Single substitutions in a minibinder against S-adenosylmethionine decarboxylase

The target is S-adenosylmethionine decarboxylase from Bacteroidota.

Target sequence: MYQPGLHLICDCLSEETTQLSDFNACQILLNQLIESEGLSKIGEVYHNFPSGGFTGVVCLTESHISIHTWPEFGRITFDVFLSNYQKVNNQIAHRIYAKLIELFNANVIASHEINR

Starting binder sequence: MLLFDVMSEERPILLALNKEERKKYARELAKKYSPKQREEMAILAPIFVRKDPKMAAEVAEDILNA

Folding the sequences together gives this model.
Amino acid sequence: MYQPGLHLICDCLSEETTQLSDFNACQILLNQLIESEGLSKIGEVYHNFPSGGFTGVVCLTESHISIHTWPEFGRITFDVFLSNYQKVNNQIAHRIYAKLIELFNANVIASHEINR
Amino acid sequence: MLLFDVMSEERPILLALNKEERKKYARELAKKYSPKQREEMAILAPIFVRKDPKMAAEVAEDILNA
Repeated sequence: MYQPGLHLICDCLSEETTQLSDFNACQILLNQLIESEGLSKIGEVYHNFPSGGFTGVVCLTESHISIHTWPEFGRITFDVFLSNYQKVNNQIAHRIYAKLIELFNANVIASHEINR
Repeated sequence: MLLFDVMSEERPILLALNKEERKKYARELAKKYSPKQREEMAILAPIFVRKDPKMAAEVAEDILNA
């Protein structure tokens, strides 16, 4: 029987220009979370734009995390999707979400939770 | 425990120390960690002192030079 995954979607604001402008701290945090939570990373792409901001996408087994920043607007969009195929990962998804909010010291504008 | 959380717990101590005390403390803290972990800690340093980029750079340098 198919078990829906949990998809957490966030639009938020941050004044932390350093964290918005360079993916390095975000990449370190996510790699540490992936390892500590026992998730499996298939691959990742991170790119700092010359104009400022970054894009990051992490491909996990049947799962993903994505982040996009706009320092000129102090804005972040990110989403965390974890499947619930072999085990229930909902609490892990919420922990990753919370750590991303902490990393950016972010104020949430909009948040959505979808089972899929 | 994540290095992110380790550095977060050290924040009140780092902020309370003067420059010379903080240099000694950061270098002793860093000795507990591998060179790779120290590189990660240095990258994370600005998160701990969000409004003091000079202190963040000093802490990062002291961690790397331990």

All structures and binding outcomes are computational predictions, and none rests on experimental measurement.

The first mutant evaluated is Ser8 to Val, and it is predicted to bind about as tightly as the starting design. Ser8, in the binder's first helix, only grazes target Glu102, whereas valine packs against it. A small nonpolar contact with this acidic residue appears to add little, and the starting design remains the incumbent, the best design so far and the parent of the next mutant.

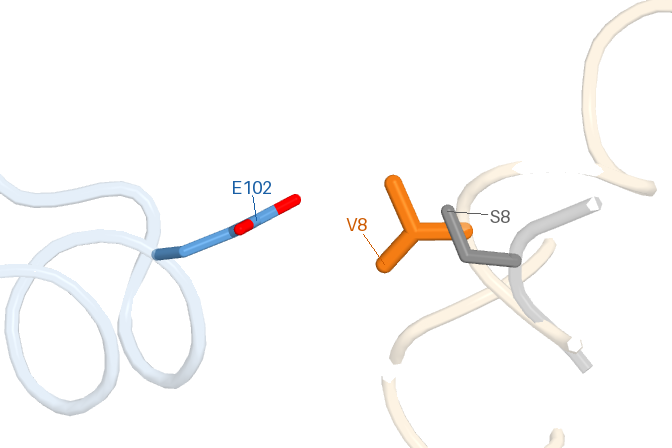
Ser8 to Val is shown beside target Glu102, with the old side chain in gray, the new one in orange and the target residue in blue. Dashes in these pictures mark polar contacts in a single prediction; only those that persist from model to model count as bonds in the text.

For Asn65 to Glu in the binder, the computed verdict is that binding holds steady. The substitution adds a negative charge to the fourth helix, but neither side chain keeps up any contact with the target. Asn65 is retained.

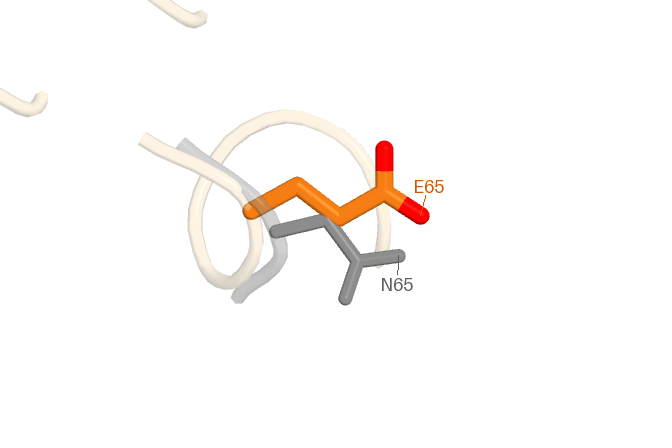
Asn65 to Glu is shown, with no target residue near enough to be drawn.

With Glu40 to Gln, predicted binding stays about level. Glu40, in the binder's third helix, lies against target Ile28 and hydrogen bonds to target Gln32. Glutamine, similar in size but neutral, keeps the packing and loses the hydrogen bond. This suggests that neither the bond nor the charge is critical here. The incumbent is unchanged.

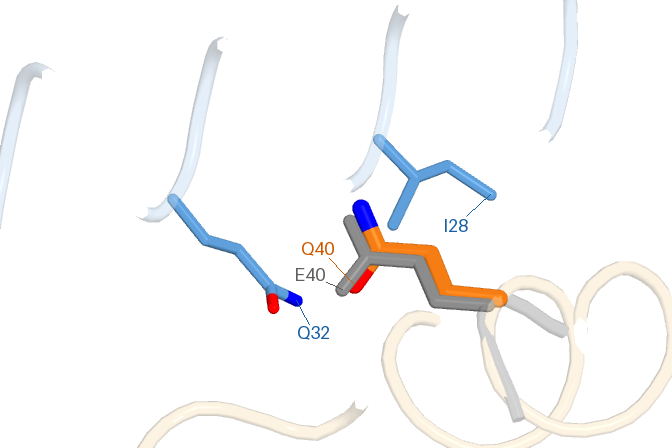
Glu40 to Gln is shown with target Ile28 and Gln32.

The Ala66 to Ser mutant's modelled grip on the target is about the same as before. The binder's terminal residue sits in a loop and has no lasting target contact in either form, so the added hydroxyl presumably finds no partner across the interface. The substitution is not kept.

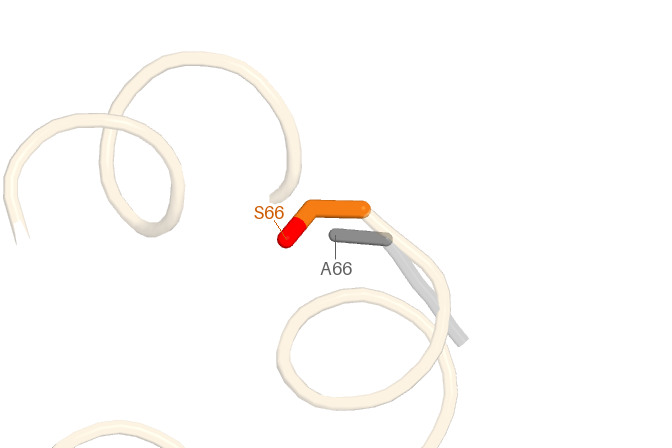
Ala66 to Ser is shown, with no target residue within drawing range.

Computationally, the binder carrying Leu2 to Asn compares unfavorably with the incumbent. Leu2, in the loop before the first helix, rests against Gln32 and Leu33 on a target helix. Asparagine reaches only Gln32, and binder Leu44 also loses its contact with target Ala25. A polar amide is probably a poor partner for the hydrocarbon side chain of Leu33, and the disturbance seems to extend to the binder's third helix. Leu2 stays.

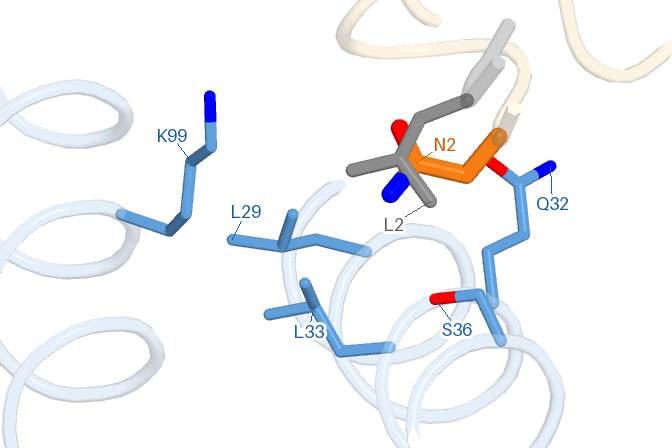
Leu2 to Asn is shown with target Leu29, Gln32, Leu33, Ser36 and Lys99.

Ile43 to Gly in the binder produces tighter predicted binding than the incumbent. Ile43, in the third helix, packs against target Asn24, Ala25 and Ile28. Glycine only brushes Asn24 and Ile28, but binder Ile47, one turn along, gains a contact with Ala25. Although glycine usually costs a helix some stability, removing the bulky side chain may let this helix settle more favorably against the target. The Gly43 mutant becomes the incumbent.

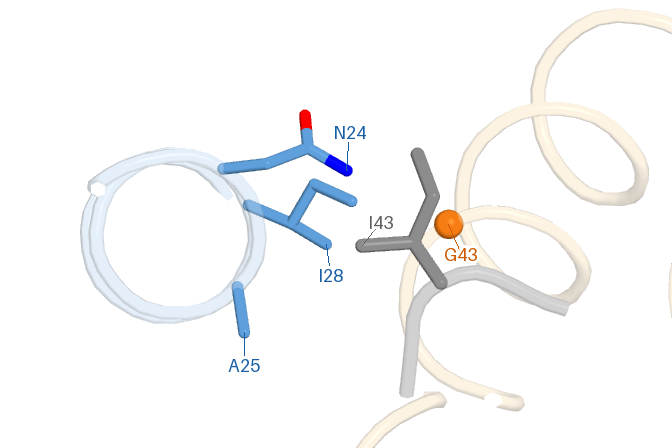
Ile43 to Gly is shown with target Asn24, Ala25 and Ile28.

The next substitution evaluated is Phe4 to Ala, and the mutant is predicted to bind far more loosely than the incumbent. Phe4, in the binder's first helix, lies against target Leu29, Glu102 and Leu103, while its backbone hydrogen bonds to target Gln32. With alanine, the binder can no longer be placed reliably on the target. The ring probably serves as a hydrophobic anchor on the two leucines, a role that a methyl group is too small to fill. Phe4 is retained.

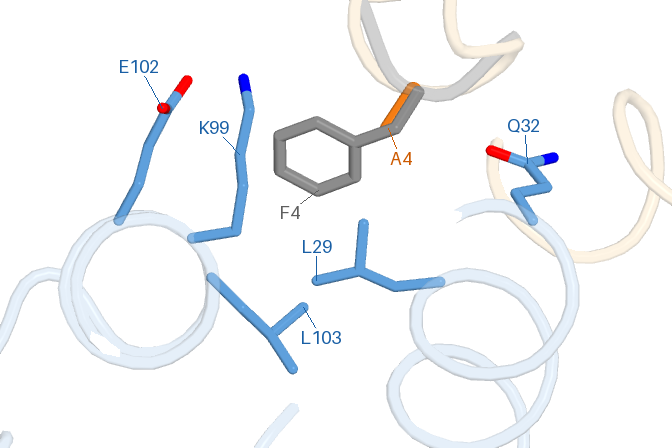
Phe4 to Ala is laid onto the earlier design's pose, with target Leu29, Gln32, Lys99, Glu102 and Leu103.

For Leu3 to Gln, the verdict is that predicted binding worsens sharply. In the incumbent, this first-helix residue engages the target only through a hydrogen bond from its backbone to Gln32, yet the mutant has no well-defined bound position. Glutamine has the same backbone, so the contacts do not explain the loss. Leucine may help support the binder's own structure, and it stays in place.

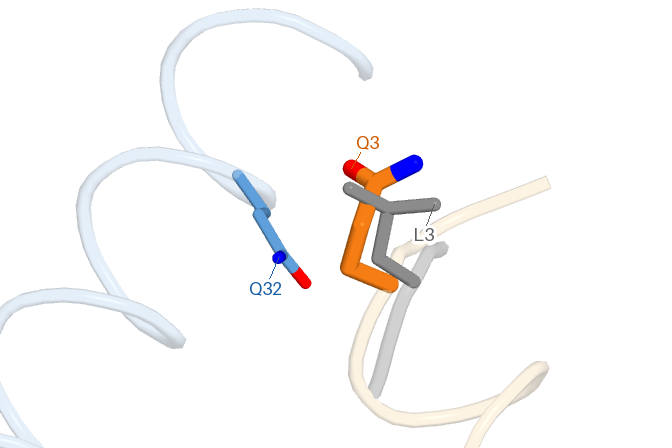
Leu3 to Gln is overlaid on the earlier design's pose, beside target Gln32.

With Ala26 to Ile, computed binding stays where it is. Neither residue at this position in the binder's second helix makes a persistent target contact. The extra bulk seems to be tolerated without benefit, and the incumbent stands.

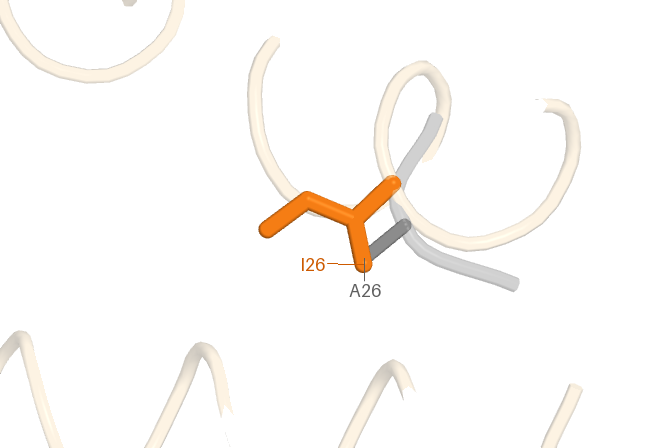
Ala26 to Ile is shown, with no target residue close enough to appear.

The Asp5 to Ile mutant's predicted hold on the target is far looser than before. Asp5, in the binder's first helix, forms a salt bridge with target Lys99, although it also lies near the like charge of target Glu102. Isoleucine removes the charge, and no dependable complex emerges. The attraction to lysine probably outweighs any repulsion from glutamate, and a branched hydrocarbon may also sit poorly among these charged groups. Asp5 is kept.

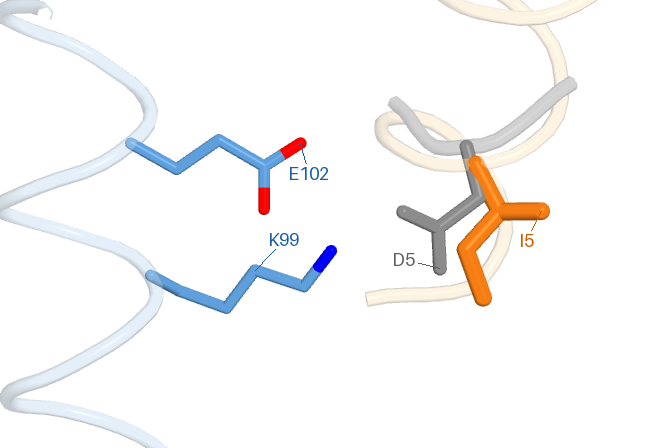
Asp5 to Ile is laid onto the earlier design's pose, with target Lys99 and Glu102.

Computationally, the binder carrying Glu21 to Asp binds comparably to the incumbent. The substitution shortens an acidic side chain in the second helix, and neither version stays in touch with the target. Elsewhere, the backbone of binder Gly43 gains a hydrogen bond to target Asn24, but this brings no evident advantage. The substitution is not carried forward.

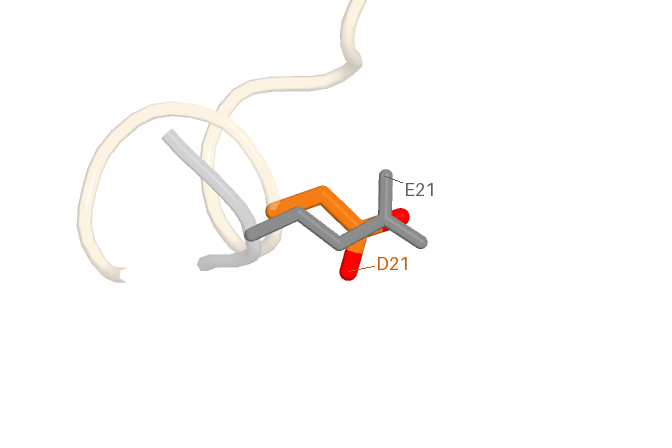
Glu21 to Asp is shown, with no target residue near enough to include.

Leu44 to Val, compared with the incumbent, produces much looser predicted binding. Leu44 extends from the binder's third helix onto target Ala25 and Ile28, a nonpolar patch on a helix. The valine mutant cannot be positioned with confidence. Because valine is also hydrophobic, the likely problem is shape: it is shorter and branches next to the backbone, which limits its reach and suits a helix less well. Leu44 remains.

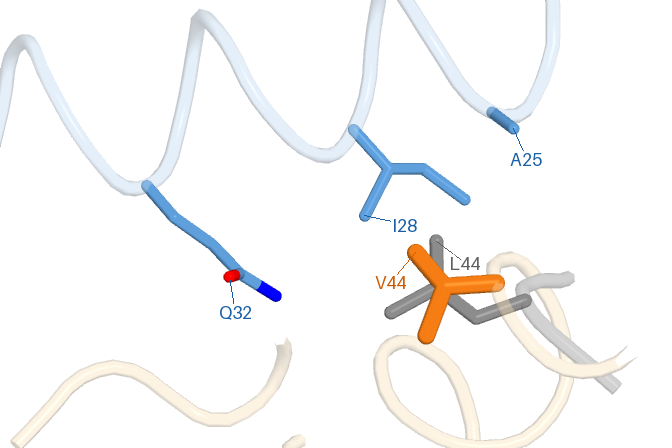
Leu44 to Val is shown with target Ala25, Ile28 and Gln32.

When Phe4 to Leu is evaluated, the resulting mutant is modelled as a far looser binder than the incumbent. In place of the ring's packing against target Leu29, Glu102 and Leu103 and the backbone hydrogen bond to target Gln32, there is no reliable bound arrangement. Taken with the alanine mutant, this suggests that nonpolar character alone is insufficient, and that the site needs the size or flat face of the aromatic ring. Phe4 is again retained.

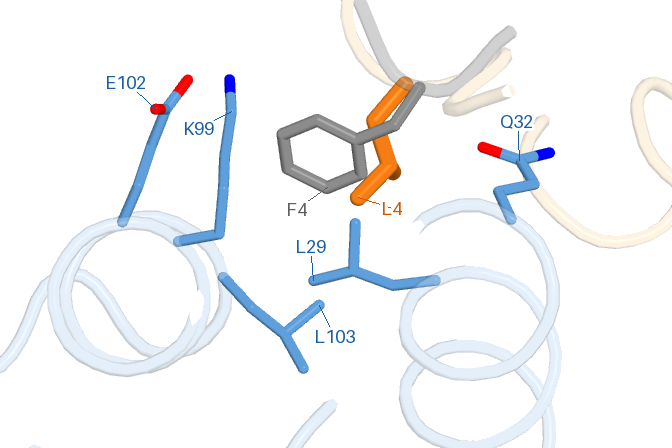
Phe4 to Leu is overlaid on the earlier design's pose, with target Leu29, Gln32, Lys99, Glu102 and Leu103.

For Ser8 to Arg in the binder, the computed verdict is improved binding. Serine scarcely reaches target Glu102, whereas the long, positively charged arginine forms a salt bridge with it. Arginine also comes near the like charge of target Lys99, but the attraction appears to prevail. Valine at this position touches the same glutamate without benefit, which points to charge pairing as the source of the gain. The mutant, carrying both Arg8 and Gly43, becomes the incumbent.

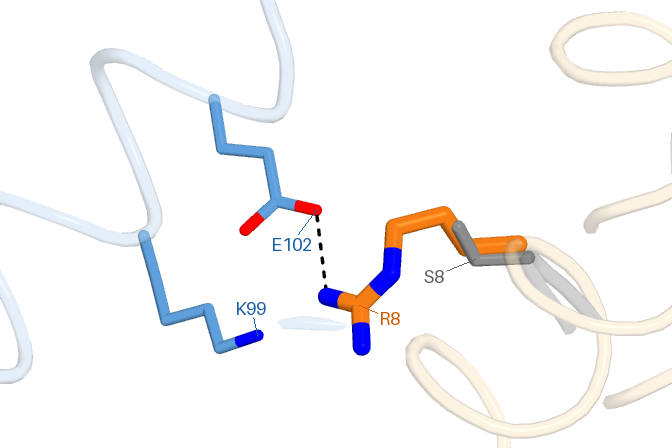
Ser8 to Arg is shown with target Lys99 and Glu102.

With Ile47 to Gln, predicted binding drops steeply. Ile47, in the binder's third helix, sits against target Gln19 and Ala25, and the glutamine mutant yields no trustworthy placement on the target. Despite the polar Gln19 nearby, the site seems to call for a nonpolar side chain, perhaps because an amide would give up its bonds to water without finding good replacements. The incumbent is unchanged.

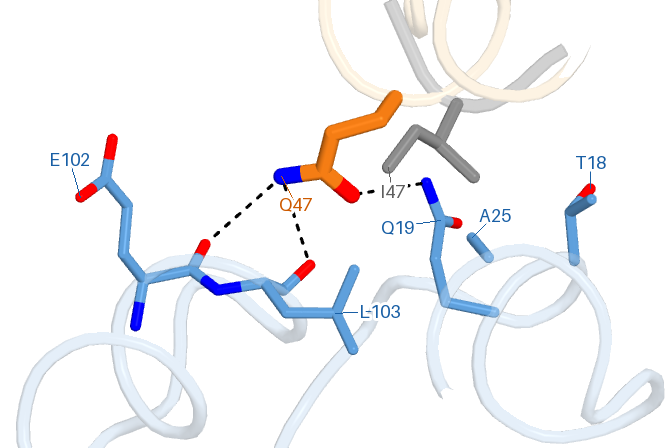
Ile47 to Gln is shown with target Thr18, Gln19, Ala25, Glu102 and Leu103.

The Ile47 to Val mutant's modelled grip on the target is tighter than before. Valine keeps the contact with target Gln19 and exchanges target Ala25 for Leu103, while the backbone of neighboring binder Pro46 gains a hydrogen bond to Gln19. Unlike glutamine, valine preserves the branched, nonpolar character of isoleucine, and being one carbon smaller may let this part of the helix fit more closely. Val47 joins Arg8 and Gly43 in the incumbent.

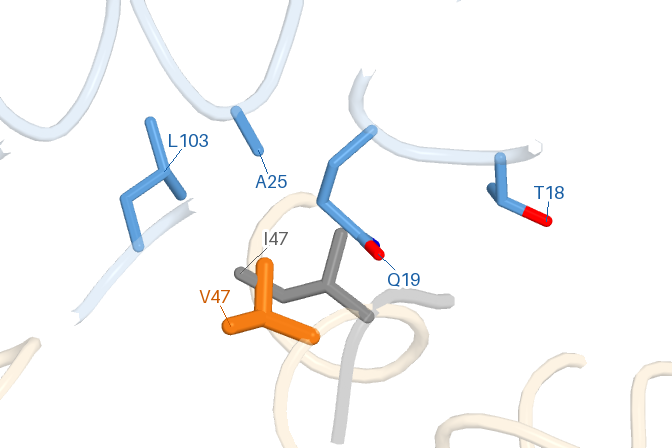
Ile47 to Val is shown with target Thr18, Gln19, Ala25 and Leu103.

Computationally, the binder carrying Phe4 to Arg compares very unfavorably with the incumbent. In this background Phe4 packs against target Leu29, Lys99, Glu102 and Leu103 and keeps its backbone hydrogen bond to target Gln32. With arginine, no convincing complex is obtained. Arginine is large and could in principle pair with Glu102, but it would probably bring a positive charge against two leucines and close to Lys99. All three replacements are consistent with a need for a broad, uncharged ring, and Phe4 stays.

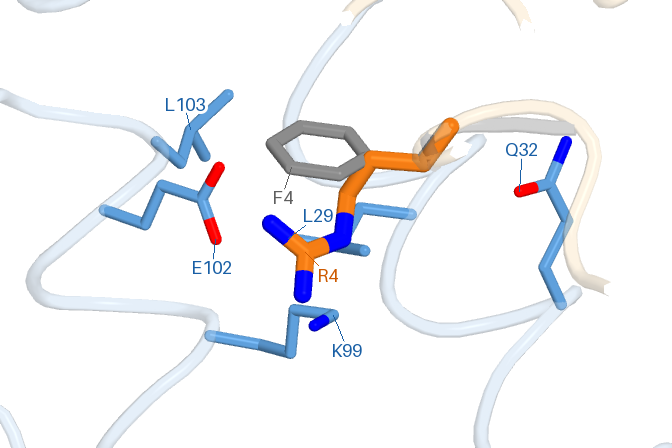
Phe4 to Arg is laid onto the earlier design's pose, with target Leu29, Gln32, Lys99, Glu102 and Leu103.

The best design in the series combines Ser8 to Arg, Ile43 to Gly and Ile47 to Val. It is predicted to bind far better than the starting design, and its interface is modelled with confidence.

Final binder sequence: MLLFDVMREERPILLALNKEERKKYARELAKKYSPKQREEMAGLAPVFVRKDPKMAAEVAEDILNA

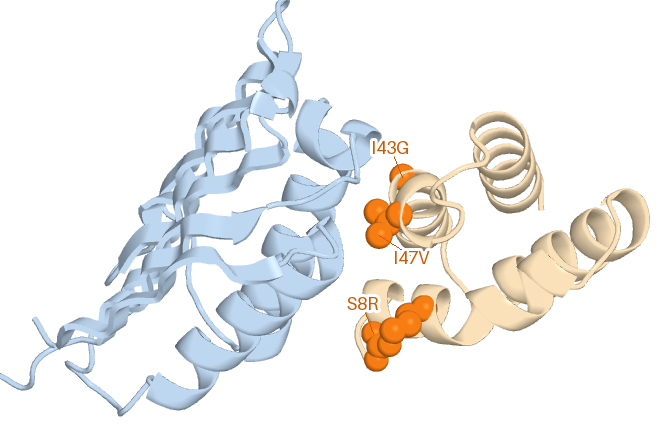
The whole final complex is shown with the target in pale blue, the binder in pale orange and the side chains that differ from the start as orange spheres.

For this target, the predictions favor a binder that covers a largely helical surface with two segments. In and just before the binder's first helix, they favor an aromatic Phe4 against target Leu29 and Leu103, with its backbone bonded to target Gln32, and a nonpolar Leu2 against target Gln32 and Leu33. Leucine is also preferred to glutamine at binder position 3, for reasons the contacts leave open. Alongside this hydrophobic patch, the preferred charges are complementary, with binder Asp5 facing target Lys99 and binder Arg8 facing target Glu102.

In the binder's third helix, the predictions favor closely matched sizes: glycine over isoleucine at position 43, the full reach of Leu44 onto target Ala25 and Ile28, and a compact, nonpolar Val47 against target Gln19 and Leu103, with the Pro46 backbone bonded to Gln19. Binder position 40 covers target Ile28 as either glutamate or glutamine. In the following loop, binder Arg50 lies against target Glu16 and hydrogen bonds to the target backbone at Glu102 and Leu103, although no mutant tests its contribution.

The predictions argue against replacing the binder's Phe4 ring with a smaller or charged side chain, placing polar amides at positions 2, 3 or 47, exchanging Asp5 for a hydrophobic residue, or shortening Leu44. The substitutions at binder positions 21, 26, 65 and 66, which lack stable target contacts, leave expected binding essentially unchanged.